# Side-chain replacements in a nanobody against an HTH deoR-type domain-containing protein

The target is an HTH deoR-type domain-containing protein, shown here as a sequence that may cover just one domain: MVLLRKDIYTEDYLRKLGLNERQIKAVLYVKEKGSITNKEYQNLFSVSRQTATRDLSDLVKLGIFKRVEKGRYKLKTHHESNMSQP

The starting nanobody, numbered sequentially along the chain rather than by an antibody scheme: QVQLVESGGGLVQAGGSLRLSCAASGIISSIKAMGWYRQAPGKERELVAGILLINDNTYYADSVKGRFTISRDNAKNTVYLQMNSLKPEDTAVYYCAAYSVSYPRETYWGQGTQVTVSS

Every structure and binding outcome below is a computational prediction, not a measurement.

## K32→S

Problem: What happens when the nanobody's K32, in CDR1, becomes serine?

Solution: The variant is predicted to bind worse than the starting design, which remains the baseline. K32 rests against the target's L17, whereas the serine variant yields no reliable complex. Lysine's long carbon chain can cover a leucine, and serine is probably too short to do so.

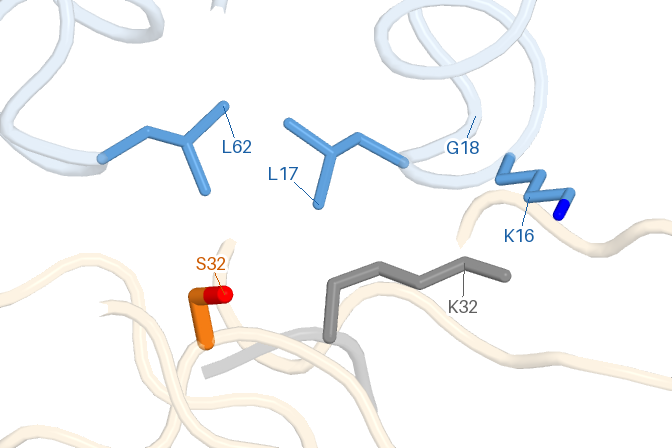
K32→S near target K16, L17 and L62, with the old side chain gray, the new one orange and target residues blue. Throughout, dashed lines are the polar contacts of just the one model drawn; the text goes by what most predictions agree on, which may be fewer bonds.

## S102→L

Problem: How does the design fare with leucine at S102 in CDR3?

Solution: Computed binding goes down. S102 only grazes the target's G18, N20, Q23 and D58, and with leucine the model cannot place the nanobody convincingly. A larger, oily side chain may fit poorly among these mostly polar neighbors.

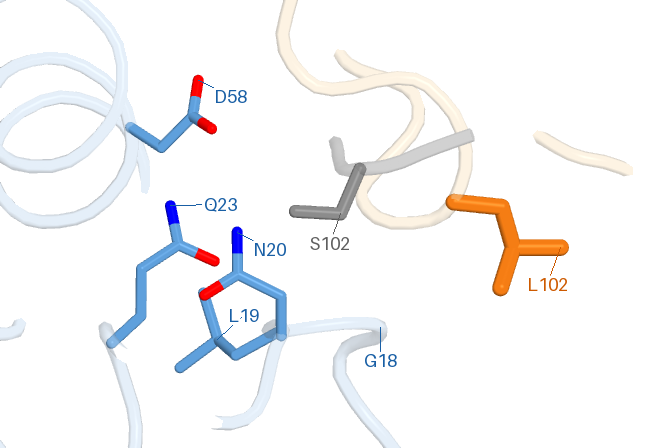
S102→L laid onto the baseline pose, near target G18, N20, Q23 and D58.

## I54→K

Problem: What does lysine do in place of I54 in CDR2?

Solution: This variant is expected to be a weaker binder. I54 lies against K16 on a target helix, but no dependable pose emerges with lysine. The replacement likely trades a compact nonpolar contact for two positive charges close together.

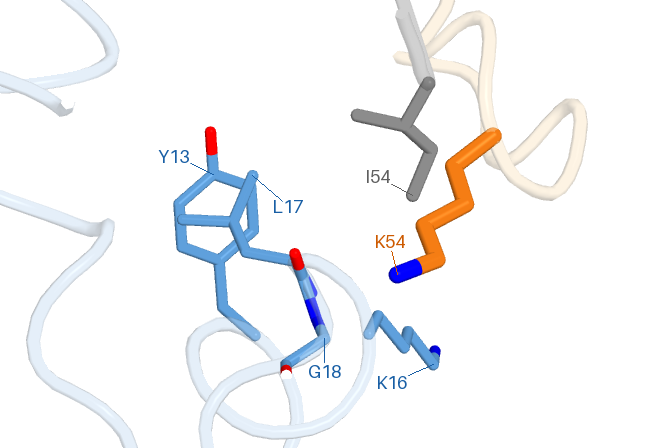
I54→K beside target Y13, K16 and L17.

## S102→E

Problem: Does glutamate at nanobody position 102 help or hurt?

Solution: The result is a predicted loss. Serine's light contacts give way to an uncertain binding mode. Glutamate could be repelled by the target's D58, though leucine's loss suggests that size also matters.

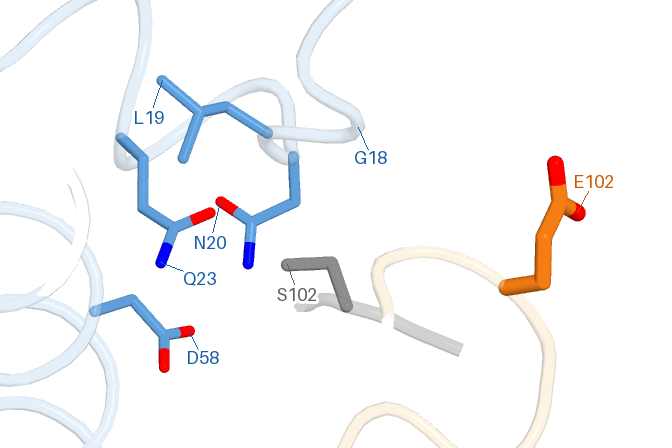
S102→E overlaid on the baseline pose, with target N20, Q23 and D58.

## Y59→V

Problem: How does valine compare with Y59 in CDR2?

Solution: Valine comes out behind in the prediction. Y59 hydrogen-bonds to the backbone of the target's K61 and lies across L62 and G63. The variant has no trustworthy pose, plausibly because valine cannot cover the same surface as a ring.

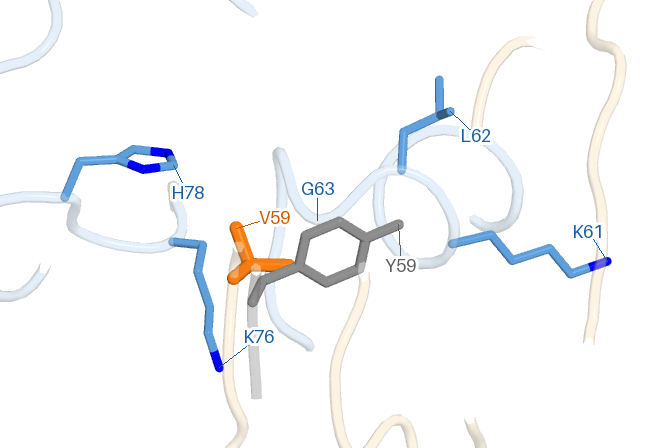
Y59→V next to target K61, L62 and G63.

## K32→F

Problem: What is the effect of phenylalanine at the nanobody's K32?

Solution: It is predicted to bind worse. Lysine's contact with the target's L17 has no clear successor, because the complex is poorly defined. With both serine and phenylalanine behind, the position seems to suit a long, flexible chain with a polar tip.

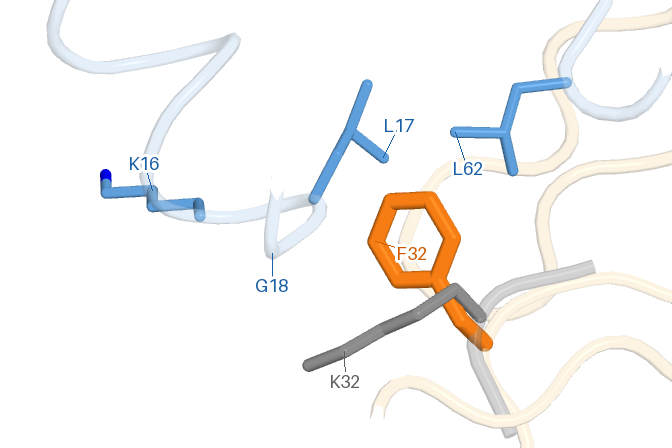
K32→F superimposed on the baseline pose, near target K16 and L17.

## R105→Y

Problem: What follows from replacing R105 in CDR3 with tyrosine?

Solution: Computed binding drops. R105 forms salt bridges with the target's D55 and D58, despite sitting near the positive R54. The tyrosine variant finds no convincing placement, presumably because a neutral ring cannot replace that charge pairing.

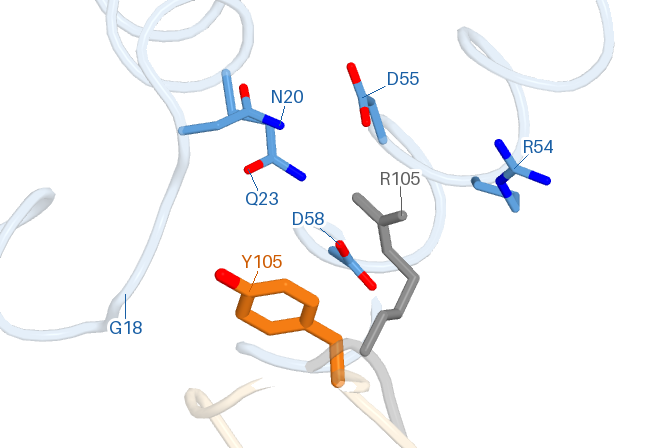
R105→Y laid onto the baseline pose, among target R54, D55 and D58.

## S102→K

Problem: How does lysine perform at nanobody position 102?

Solution: The variant is expected to be a weaker binder. Lysine could in principle pair with the target's D58, which serine brushes, yet no reliable pose results. Nonpolar, negative and positive replacements all lose here, suggesting limited room.

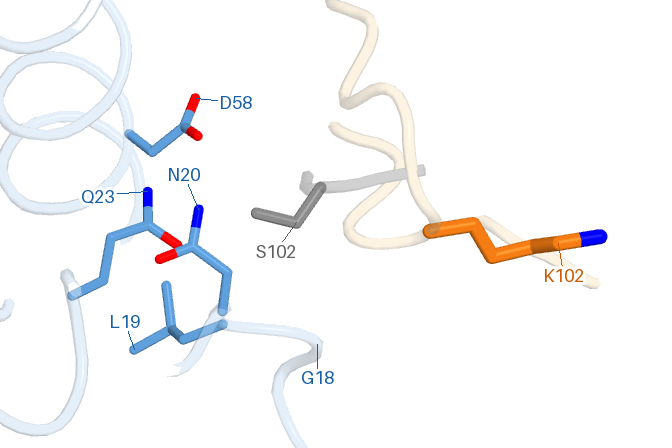
S102→K overlaid on the baseline pose, near target N20, Q23 and D58.

## N57→H

Problem: What happens when N57 in CDR2 becomes histidine?

Solution: This is a large predicted gain, and the variant becomes the baseline. N57 hydrogen-bonds to the target's H78, while H57 instead packs against I8, H78 and N82. The nanobody also shifts, bringing its I54 and N55 against the target's Y13, with N55 adding a hydrogen bond. The gain may owe as much to this reseating as to the ring's broader contact surface.

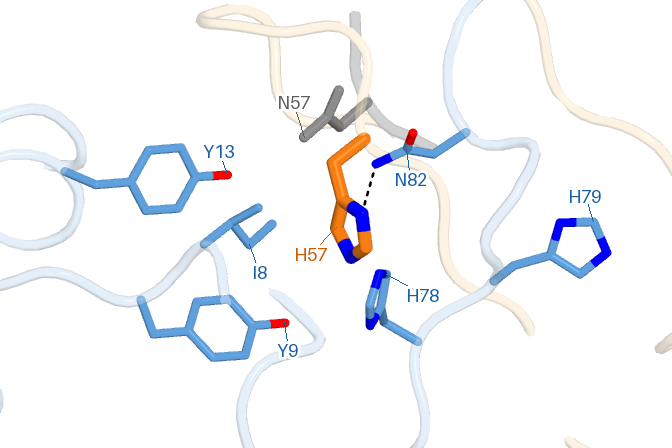
N57→H with target I8, Y13, H78 and N82.

## V101→I

Problem: What does one extra carbon do at V101 in CDR3?

Solution: Isoleucine comes out behind the new baseline in the prediction. V101 touches the target's D58 and L62, whereas I101 keeps D58 but exchanges L62 for G18 and L19. As the pose moves, nanobody L52 gains contact with target Y13, but two hydrogen bonds disappear: nanobody Y99 to the backbone of target K61, and nanobody S102 to target Q23. The extra bulk appears to nudge CDR3 out of place.

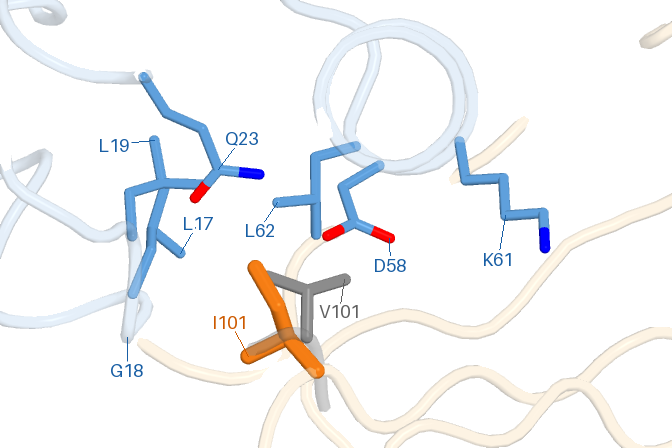
V101→I among target G18, L19, D58 and L62.

## R105→D

Problem: How does the design respond to aspartate at the nanobody's R105?

Solution: Computed binding falls sharply. Arginine pairs with the target's D55 and D58, and the aspartate variant has no credible pose. Reversing the charge probably turns attraction into repulsion that the nearby R54 cannot offset.

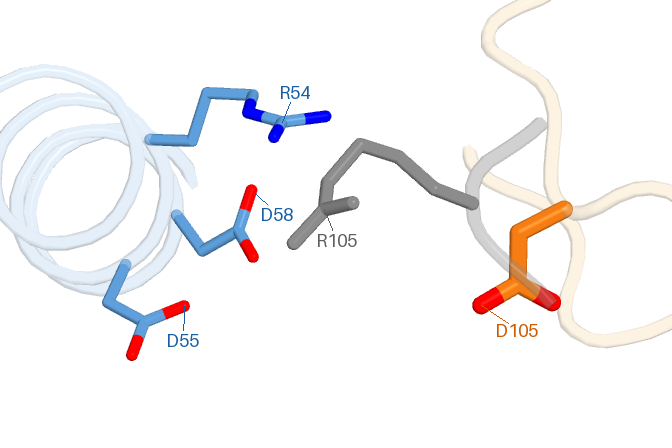
R105→D superimposed on the baseline pose, near target R54, D55 and D58.

## Y59→F

Problem: What happens when the nanobody's Y59 loses its hydroxyl?

Solution: The phenylalanine variant is predicted to bind better and takes over as the baseline, keeping H57. F59 retains tyrosine's packing against the target's K61, L62, G63 and K76 but gives up the hydrogen bond to K61's backbone. Nanobody N55 also stops packing against target Y13. The ring seems to be what counts, although these contacts do not explain the improvement.

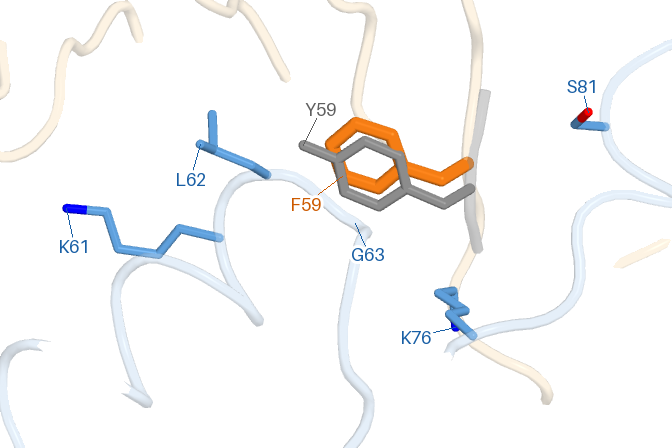
Y59→F against target K61, L62, G63 and K76.

## F59→D

Problem: How does aspartate compare with the nanobody's F59?

Solution: It is expected to be a much weaker binder. F59 spans the target's K61, L62, G63 and K76, while aspartate leaves the docking unresolved. Two nearby lysines might seem to invite an acid, but this result and valine's both point to a need for a broad, flat side chain.

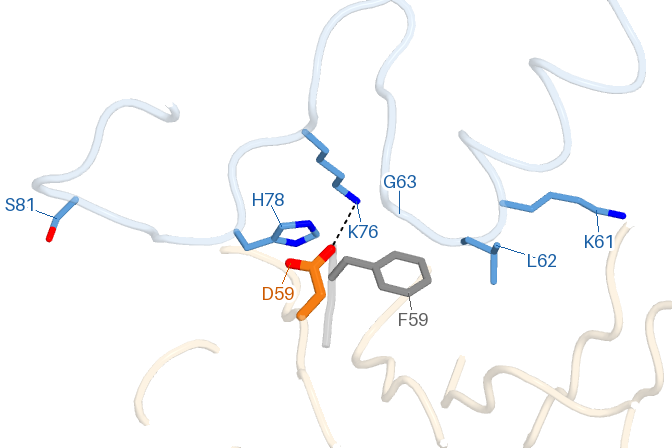
F59→D near target K61, L62, G63 and K76.

## N55→S

Problem: What does serine do in place of N55 in CDR2?

Solution: Computed binding goes up, and S55 joins H57 and F59 in the baseline. Asparagine hydrogen-bonds to the target's Y13, and serine both makes such a bond and packs against that residue. The shorter side chain may allow a closer fit, apparently outweighing a lost hydrogen bond between nanobody S102 and target D58.

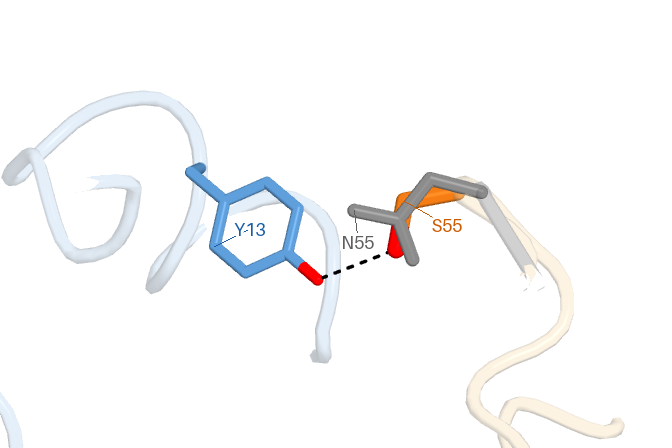
N55→S beside target Y13.

## I54→W

Problem: How does tryptophan fare at the nanobody's I54?

Solution: It brings a large predicted loss. I54 contacts the target's Y13, K16 and L17, but W54 reaches only Y13 and K16. The hydrogen bond from nanobody T107 to target K61 goes too. The big ring probably seats poorly on the helix, and together with lysine's result this argues for a compact nonpolar residue.

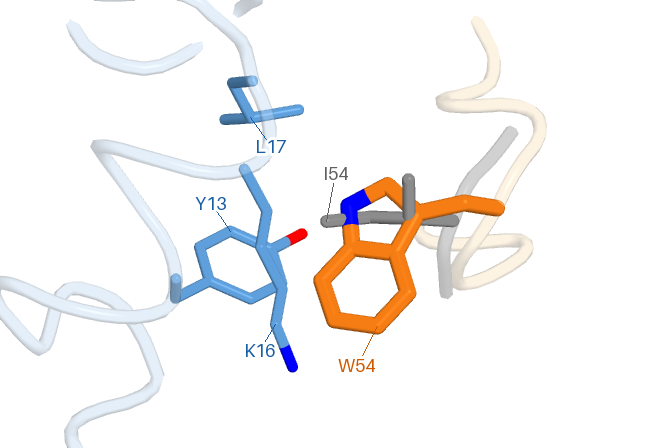
I54→W against target Y13, K16 and L17.

## Y99→E

Problem: What is the effect of glutamate at Y99 in CDR3?

Solution: The variant is predicted to bind far worse. Y99 lies along the target's K61 and hydrogen-bonds to its backbone, whereas glutamate produces no dependable complex. A possible salt bridge seems a poor substitute for tyrosine's packing and reach.

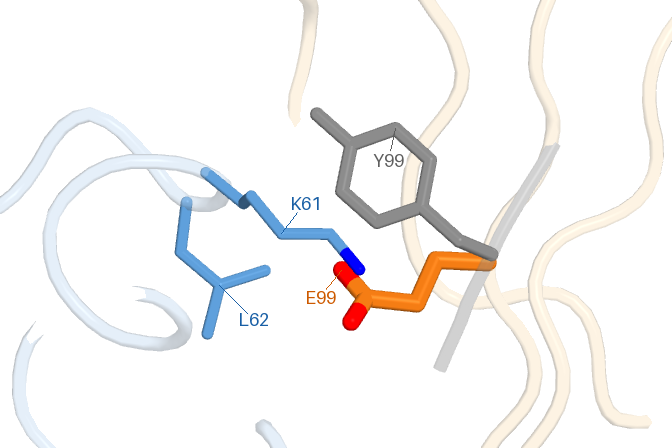
Y99→E laid onto the baseline pose, near target K61 and L62.

## The final design: N55→S + N57→H + Y59→F

The best design carries three replacements, all in CDR2. It is predicted to bind far better than the starting nanobody, and its interface is modelled with confidence.

Its sequence: QVQLVESGGGLVQAGGSLRLSCAASGIISSIKAMGWYRQAPGKERELVAGILLISDHTFYADSVKGRFTISRDNAKNTVYLQMNSLKPEDTAVYYCAAYSVSYPRETYWGQGTQVTVSS

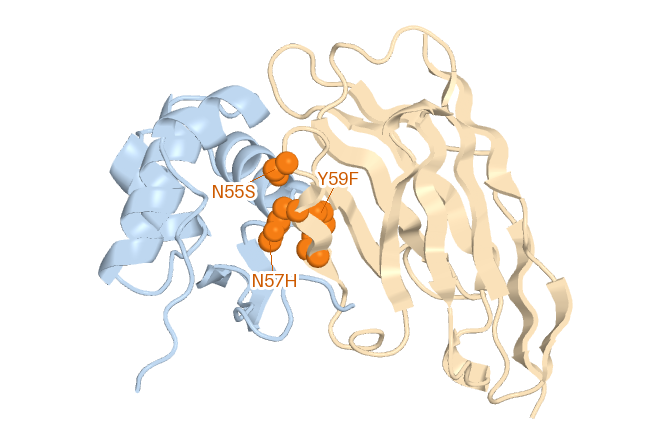
The whole final complex, with the target pale blue, the nanobody pale orange and the changed side chains as orange spheres.

## What this target wants from a binder

Along the target helix bearing Y13, K16 and L17, the predictions favor a close fit: compact, nonpolar I54 and small, hydrogen-bonding S55 on the nanobody. Its K32 covers L17 and, in the final model, bonds to K16's backbone. Histidine at nanobody position 57, which ends up against target I8, gives the largest predicted gain.

Around the target's K61 and L62, the predictions favor aromatic rings, with phenylalanine at nanobody position 59 and tyrosine at 99. Nanobody L52, T107 and the backbone of Y60 also contact the target, though none is varied here.

Near the target's Q23 and D58, the models prefer small residues at nanobody positions 101 and 102, valine and serine, and a positive R105 to pair with D58.

The predictions disfavor added bulk at nanobody positions 54, 101 and 102, lysine at 54, serine or phenylalanine at 32, and giving up the ring at 59 or the positive charge at 105. Acids at 59, 99 and 105 all bring large computed losses, even with a basic target residue close by.